Side-chain replacements in a minibinder against a trafficking protein particle complex subunit

The target is a trafficking protein particle complex subunit from Digenea.

Target sequence: MTVYNLYIYGKNGDNLFYREWTPTKQGECPSDNDLKLMRGMLIGLKGFCQKISPLDYEINRFSYVTNTYRLHFYETPTLMKIVLTTDNSCAPMNDELEGIFQIYTKYVSQNPLIKSEGPIKSQVFSEKLDQYVQSLPVFNK

Starting binder sequence: MKKLKKVKVEFEFPDQEVILESDEKVTEEQLKILKKRAKKHEKELEKAIKLVLKFEKLNFGKN

Every complex described here is a computed model, and every binding outcome is a prediction rather than a measurement.

1. The first mutant makes the binder replacements Glu17Asn and Asn59Ala. Strand residue Glu17 only grazes the target, while helix residue Asn59 meets target Lys25 and Gln26. In the model, this variant looks neither better nor worse than the starting design, which remains the current lead. Ala59 keeps the Gln26 contact and the backbone hydrogen bond to Lys25, so the side-chain amide seems dispensable.

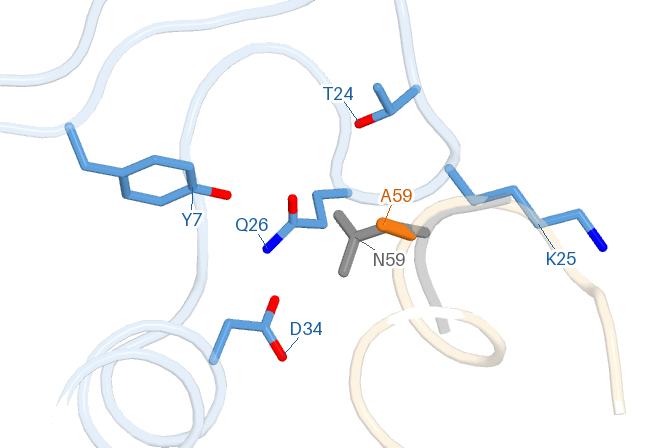
Asn59Ala beside target Lys25 and Gln26, with the old side chain gray, the new one orange and target residues blue. Throughout, dashed lines are the polar contacts of just the one model drawn; the text follows the consensus of the predictions, so the two can differ.

2. Val18Met alters a marginal strand contact, while Arg37Met and His41Asp replace helix residues touching target Phe48, Lys51, Ile52 and Ser53. On the computed evidence, the combination is a large loss for binding. The hydrogen bond to Ser53 disappears, Asp41 disengages, and the binder shifts, losing its strand pairing with the target. A carboxylate may be ill suited beside Phe48.

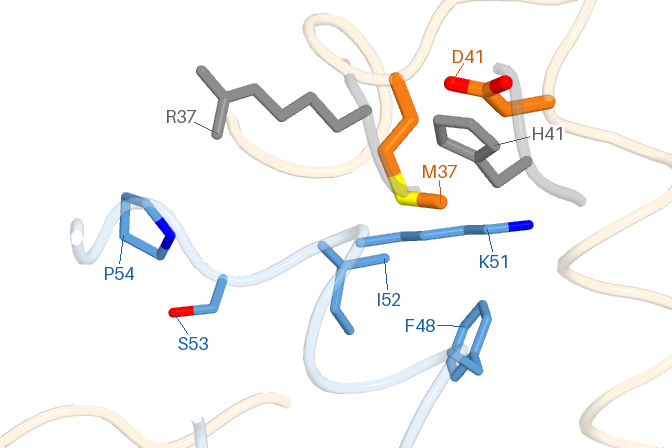
Arg37Met and His41Asp near target Phe48, Lys51, Ile52 and Ser53.

3. Gln16Leu and Glu56Tyr replace residues hydrogen-bonded to the target's Thr66–Thr68 loop, and Lys25Phe alters a peripheral one. For binding to the target, the set is predicted to be neutral. Leu16 rests on target Thr66, and Tyr56 on Thr68 and Tyr69, so packing may offset the lost bonds.

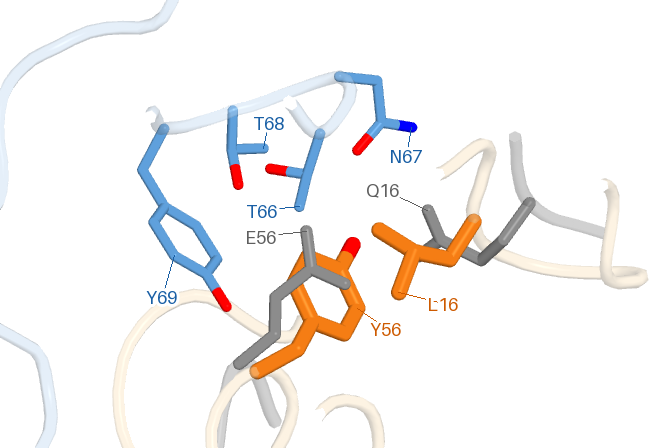
Glu56Tyr and Gln16Leu along target residues Thr66 to Tyr69.

4. Leu51Tyr, Val52Thr and Phe55Ile change the helix face covering target Leu37, Met41, Tyr64 and Tyr69. For this variant, the predicted affinity declines. Thr52 hydrogen-bonds to Tyr64, but both it and Tyr51 lose Met41, and Ile55 falls short of target Tyr7 and Tyr69. Poorer coverage of this hydrophobic surface is the likely cause.

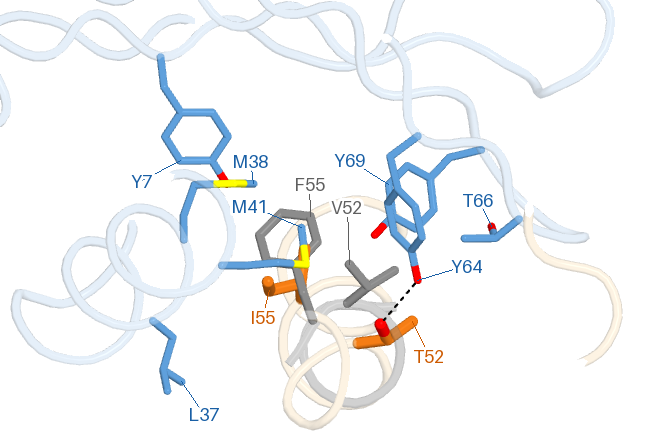
Phe55Ile and Val52Thr among target Tyr7, Met41, Tyr64 and Tyr69.

5. Lys54Arg, Glu56Asp and Lys62His affect residues that respectively touch target Leu37, bond to Thr66 and Thr68, and skim Thr68. Modelled binding is steady. Arg54 stays on Leu37, His62 settles against Thr68, and Asp56 still bonds to both threonines, suggesting that the shorter acid suffices.

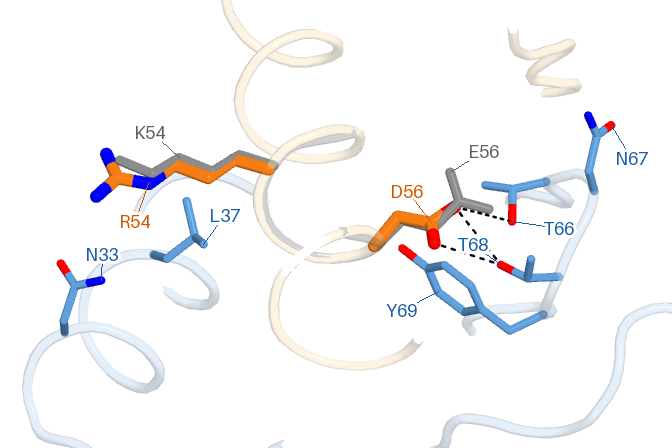
Glu56Asp and Lys54Arg near target Leu37, Thr66 and Thr68.

6. Leu20Ala changes a strand residue seated on target Phe48, Cys49 and Phe62, and Arg37Glu reverses the charge beside target Ile52 and Ser53. The prediction is that the pair weakens binding. Ala20 hardly reaches the target, and Glu37 keeps Ile52 but loses the Ser53 bond. Either deficit could be responsible.

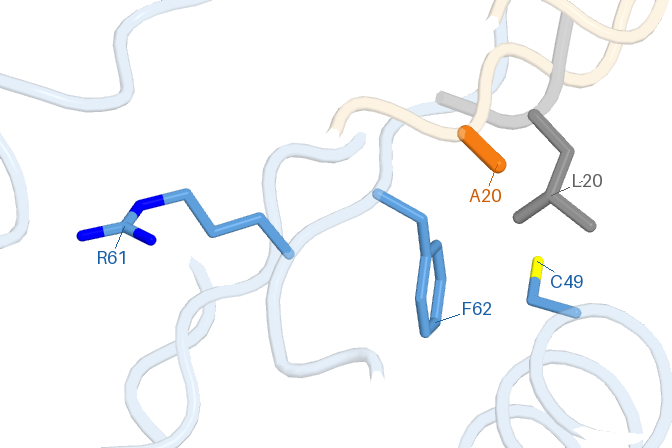
Leu20Ala near target Cys49, Arg61 and Phe62, with the old binder laid onto the new pose.

7. Leu34Glu and Ala38Leu replace helix residues lying on target Ile52, while Phe60Tyr modifies a ring touching target Tyr4, Thr24 and Tyr69. The modelled variant looks like a far worse binder than the current lead. Tyr60 gains a hydrogen bond to target Thr85, but binder Phe55 loses target Tyr7 and Tyr69. Glu34 puts charge against a nonpolar surface, and Leu38, now on target Phe48, may crowd the interface.

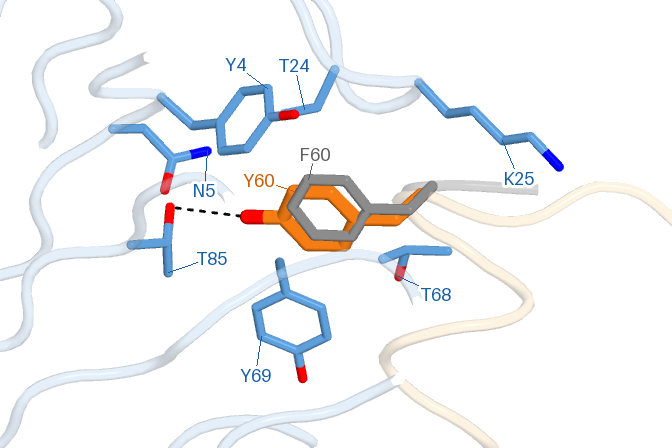
Phe60Tyr among target Tyr4, Thr24, Tyr69 and Thr85.

8. Gln16Ile, Glu24Met and Leu45Tyr replace residues contacting target Asn67, Tyr57 and Phe48, respectively. As modelled, this is a non-event for binding. Met24 lies against target Ser53, Leu55 and Ile59, and Tyr45 retains Phe48. New packing plausibly balances the hydrogen bonds surrendered at Asn67 and Tyr57.

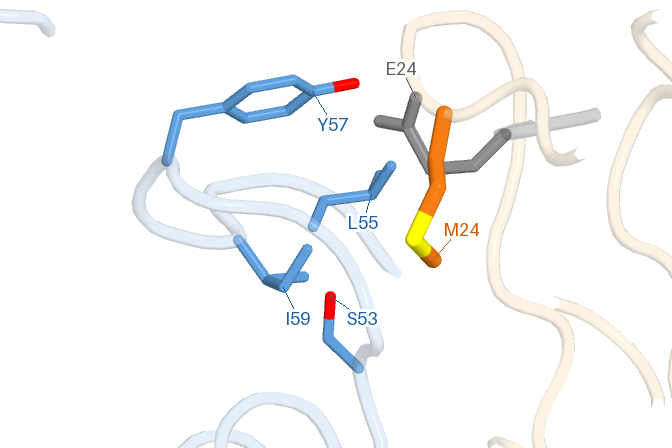
Glu24Met beside target Ser53, Leu55, Tyr57 and Ile59.

9. Glu17Ser and Ile33Leu alter fringe positions, while Phe55Tyr modifies a ring surrounded by target Tyr7, Leu37, Met38, Met41 and Tyr69. For binding, the computed effect is neutral. Tyr55 preserves this packing and hydrogen-bonds to Tyr7, so the ring probably matters more than the hydroxyl.

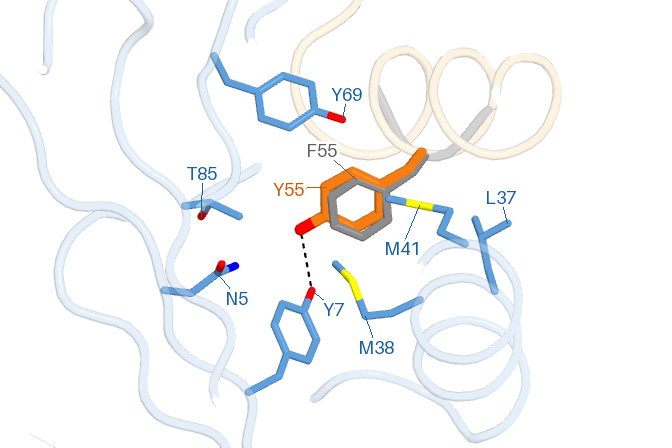
Phe55Tyr among target Tyr7, Leu37, Met38, Met41 and Tyr69.

10. Phe55Tyr returns with Leu20Ser, at the contact with target Phe48, Cys49 and Phe62, and Asp23Glu, at a loop contact with target Asn94. The predicted affinity declines. Tyr55 behaves as before, but Ser20 and Glu23 disengage, and strand pairing breaks as the binder moves. As in mutant 6, losing the nonpolar leucine is a plausible cause.

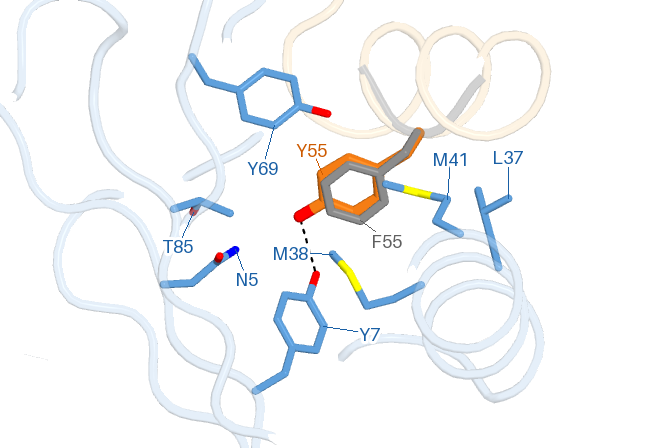
Phe55Tyr with target Tyr7, Met41 and Tyr69.

11. Glu17Ser accompanies Leu34Tyr and His41Ile. The original leucine touches target Ile52 and Pro54, and the histidine target Phe48 and Lys51. For this mutant, computed binding is lower. Those contacts persist and Tyr34 bonds to target Ser53, though binder Glu24 loses target Tyr57. The contacts offer no clear explanation.

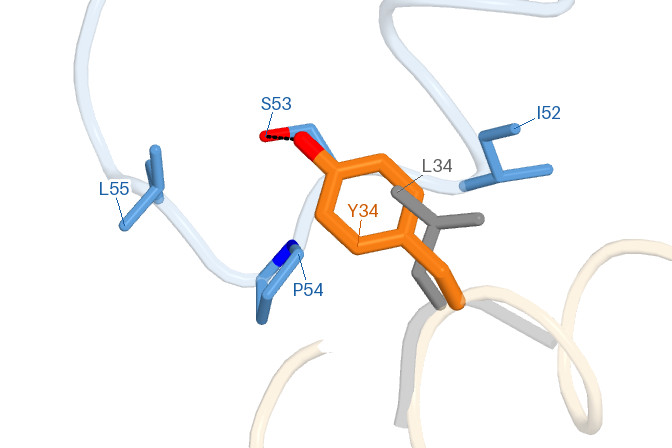
Leu34Tyr beside target Ile52, Ser53 and Pro54.

12. Arg37Tyr, Leu45Tyr and Val52Leu change helix residues resting on target Ile52, Phe48 and Met41, respectively. The expectation is that they greatly weaken binding. Tyr37 lacks the bond to target Ser53, Leu52 trades Met41 for target Leu45, and the binder is displaced. Since mutant 8 tolerates Tyr45, suspicion falls on the other two.

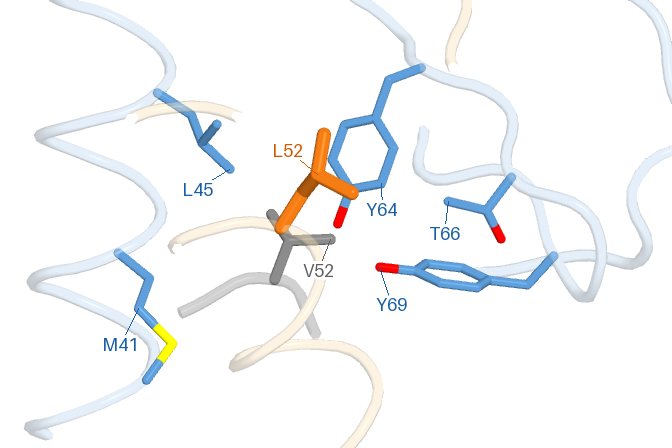
Val52Leu among target Met41, Leu45, Tyr64 and Tyr69.

13. Ile19Thr, Ser22Val and Leu45Phe come next. Ile19 pairs with target Val65, Ser22 skims target Arg61 and Phe62, and binder Leu45 touches target Phe48. In the model this variant looks like a better binder, and it becomes the current lead. Thr19 and Phe45 keep their partners, Val22 reaches target Cys49 and Ile59, and binder Asp23 gains a backbone bond to Arg61. Valine, nonpolar and favorable in strands, may help extend the pairing, although its contribution is not isolated.

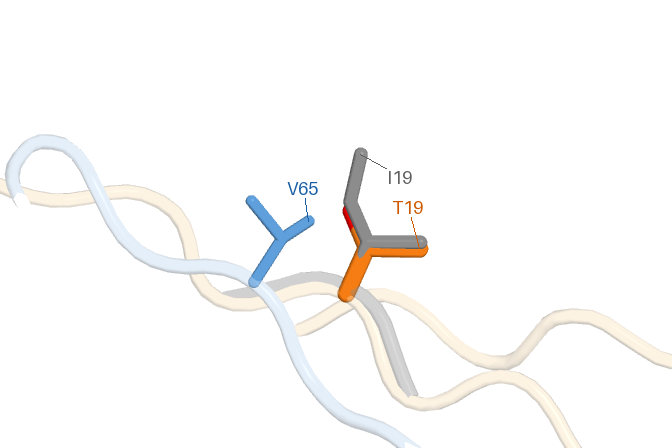
Ile19Thr opposite target Val65.

14. Arg37Tyr and Ala38Val join Phe55Tyr. Arg37 bonds to target Ser53, Ala38 now just brushes target Phe48 and Ile52, and Phe55 lies by target Met38. By the prediction, this is a large loss for binding. Tyr55 keeps its packing, but the Ser53 bond vanishes, and Val38 presses on Phe48 while binder His41 leaves it. The missing arginine, crowding at position 38, or both may be responsible.

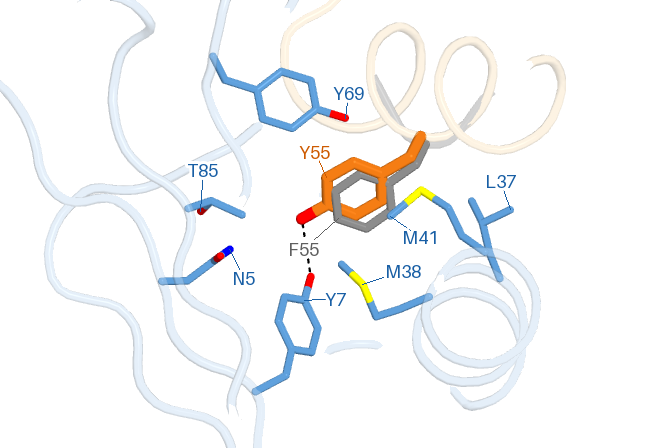
Phe55Tyr near target Tyr7, Met38 and Tyr69.

15. Leu20Lys and Ala38Lys replace residues on or near target Phe48, and Lys25Ile changes one grazing target Leu55. For binding, the set is predicted to be severely detrimental. The binder shifts, and none of the new side chains holds a stable contact. The cost of burying charge against a hydrophobic patch is the likely reason.

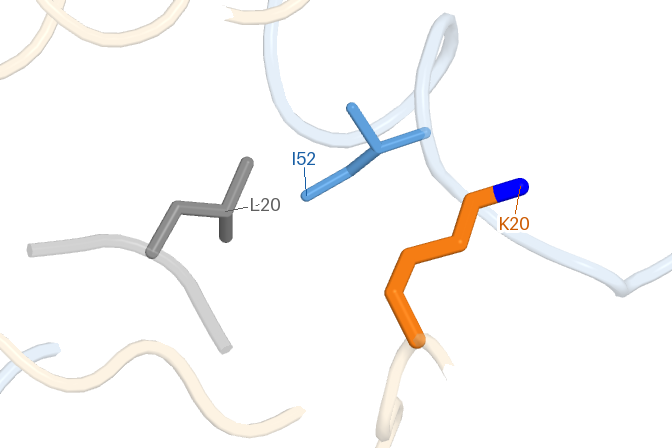
Leu20Lys and target Ile52, with the old binder laid onto the new pose.

16. Val22Lys alters the contact with target Cys49 and Ile59, and Glu56Asp the contact with target Thr66 and Thr68. The modelled affinity declines. Lys22 loses Ile59, and binder Asp23 loses its backbone bond to target Arg61. Asp56 keeps both threonines and is tolerated in mutant 5, which points to the lysine.

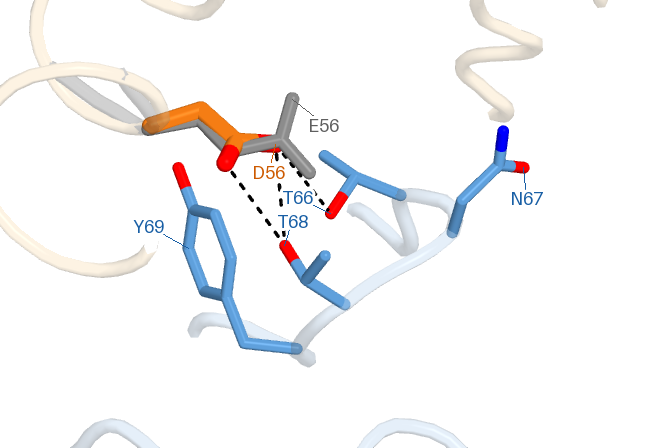
Glu56Asp beside target Thr66, Thr68 and Tyr69.

17. Glu21Ile replaces a residue paired with target Ser63 and salt-bridged to target Arg70, while Phe45Met replaces a ring on target Phe48. Predicted binding is steady, and the current lead stands. Ile21 keeps the backbone bond and Met45 keeps Phe48, so neither the salt bridge nor the ring seems essential.

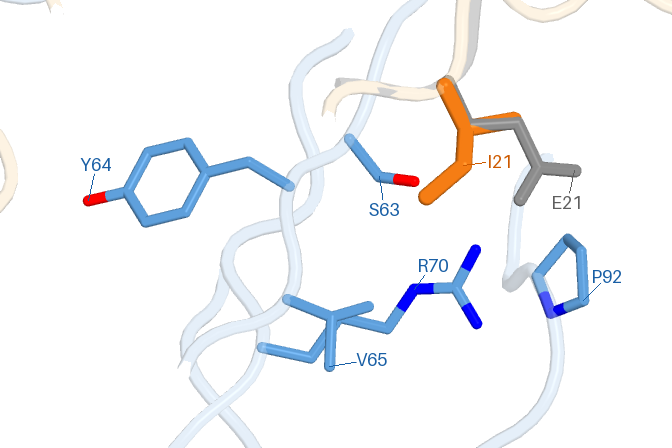
Glu21Ile near target Ser63 and Arg70.

18. Glu17Asn changes a marginal strand contact, and His41Tyr a ring against target Phe48 and Lys51. The prediction is that the pair strengthens binding, making this the current lead. Tyr41 keeps both partners, and binder Phe11 takes over from Val9 on Phe48. Asn17 remains peripheral and brings no evident gain in mutant 1, so the larger ring is the likelier contributor.

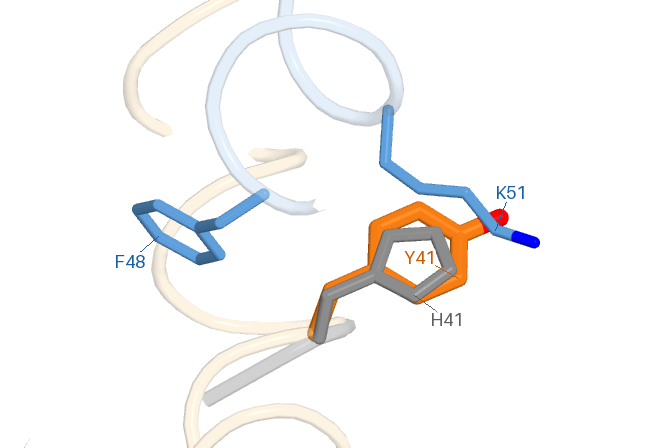
His41Tyr against target Phe48 and Lys51.

19. Leu34Val, Leu58Ile and Asn59Ala all lie in the helix. Leu34 touches target Ile52 and Pro54, Leu58 skims the surface, and Asn59 meets target Lys25 and Gln26. The computed variant looks like a better binder and becomes the current lead. The new residues keep the same partners, leaving the gain locally unexplained. Indirect effects may help: binder Asp23 escapes the like charge of target Asp95 and bonds to target Asn94, while binder Glu24 bonds to target Ser53.

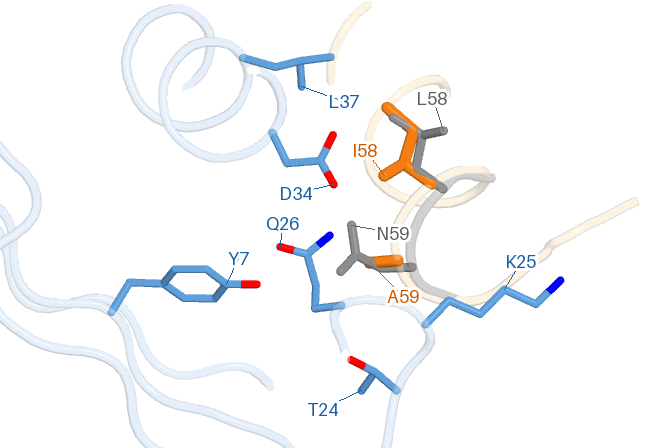
Asn59Ala and Leu58Ile near target Lys25, Gln26, Asp34 and Leu37.

Mutant 19 is the best design overall, with a confidently modelled interface and far better predicted binding than the start. It carries Glu17Asn, Ile19Thr, Ser22Val, Leu34Val, His41Tyr, Leu45Phe, Leu58Ile and Asn59Ala.

Final binder sequence: MKKLKKVKVEFEFPDQNVTLEVDEKVTEEQLKIVKKRAKKYEKEFEKAIKLVLKFEKIAFGKN

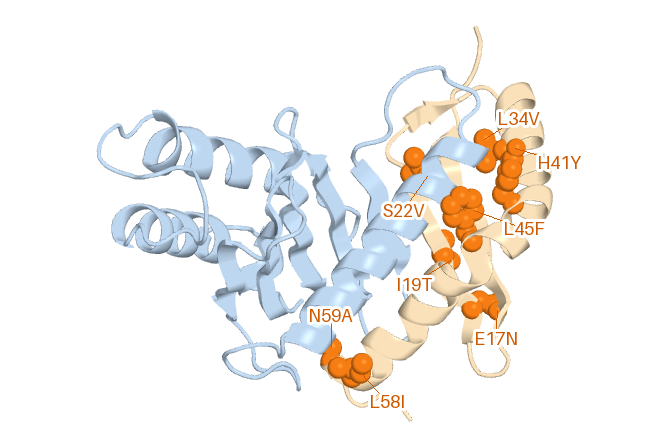
The final complex, with the target pale blue, the binder pale orange and side chains that differ from the start as orange spheres.

The predictions favor a binder strand whose backbone pairs with target Arg61, Ser63 and Val65, with nonpolar Leu20 and Val22 covering the patch around target Cys49. Along the binder helix, they favor a compact aliphatic residue at 34, arginine at 37 to reach the backbone of target Ser53, and alanine at 38. Target Phe48 is best served by tyrosine at binder position 41 and a sizeable hydrophobic residue at 45. Farther along, binder Leu51, Val52 and aromatic rings at 55 and 60 cover the surface around target Leu37, Met41 and Tyr69. Binder positions 16, 17, 21, 56 and 59 are more permissive.

The predictions disfavor small or charged residues at binder position 20, lysine at 22, acids at 34 or 41, added bulk at 38, and replacement of Arg37 or Val52, although each warning rests on mutants with several replacements. Overall, they favor preserving strand pairing and close hydrophobic fit over adding side-chain hydrogen bonds.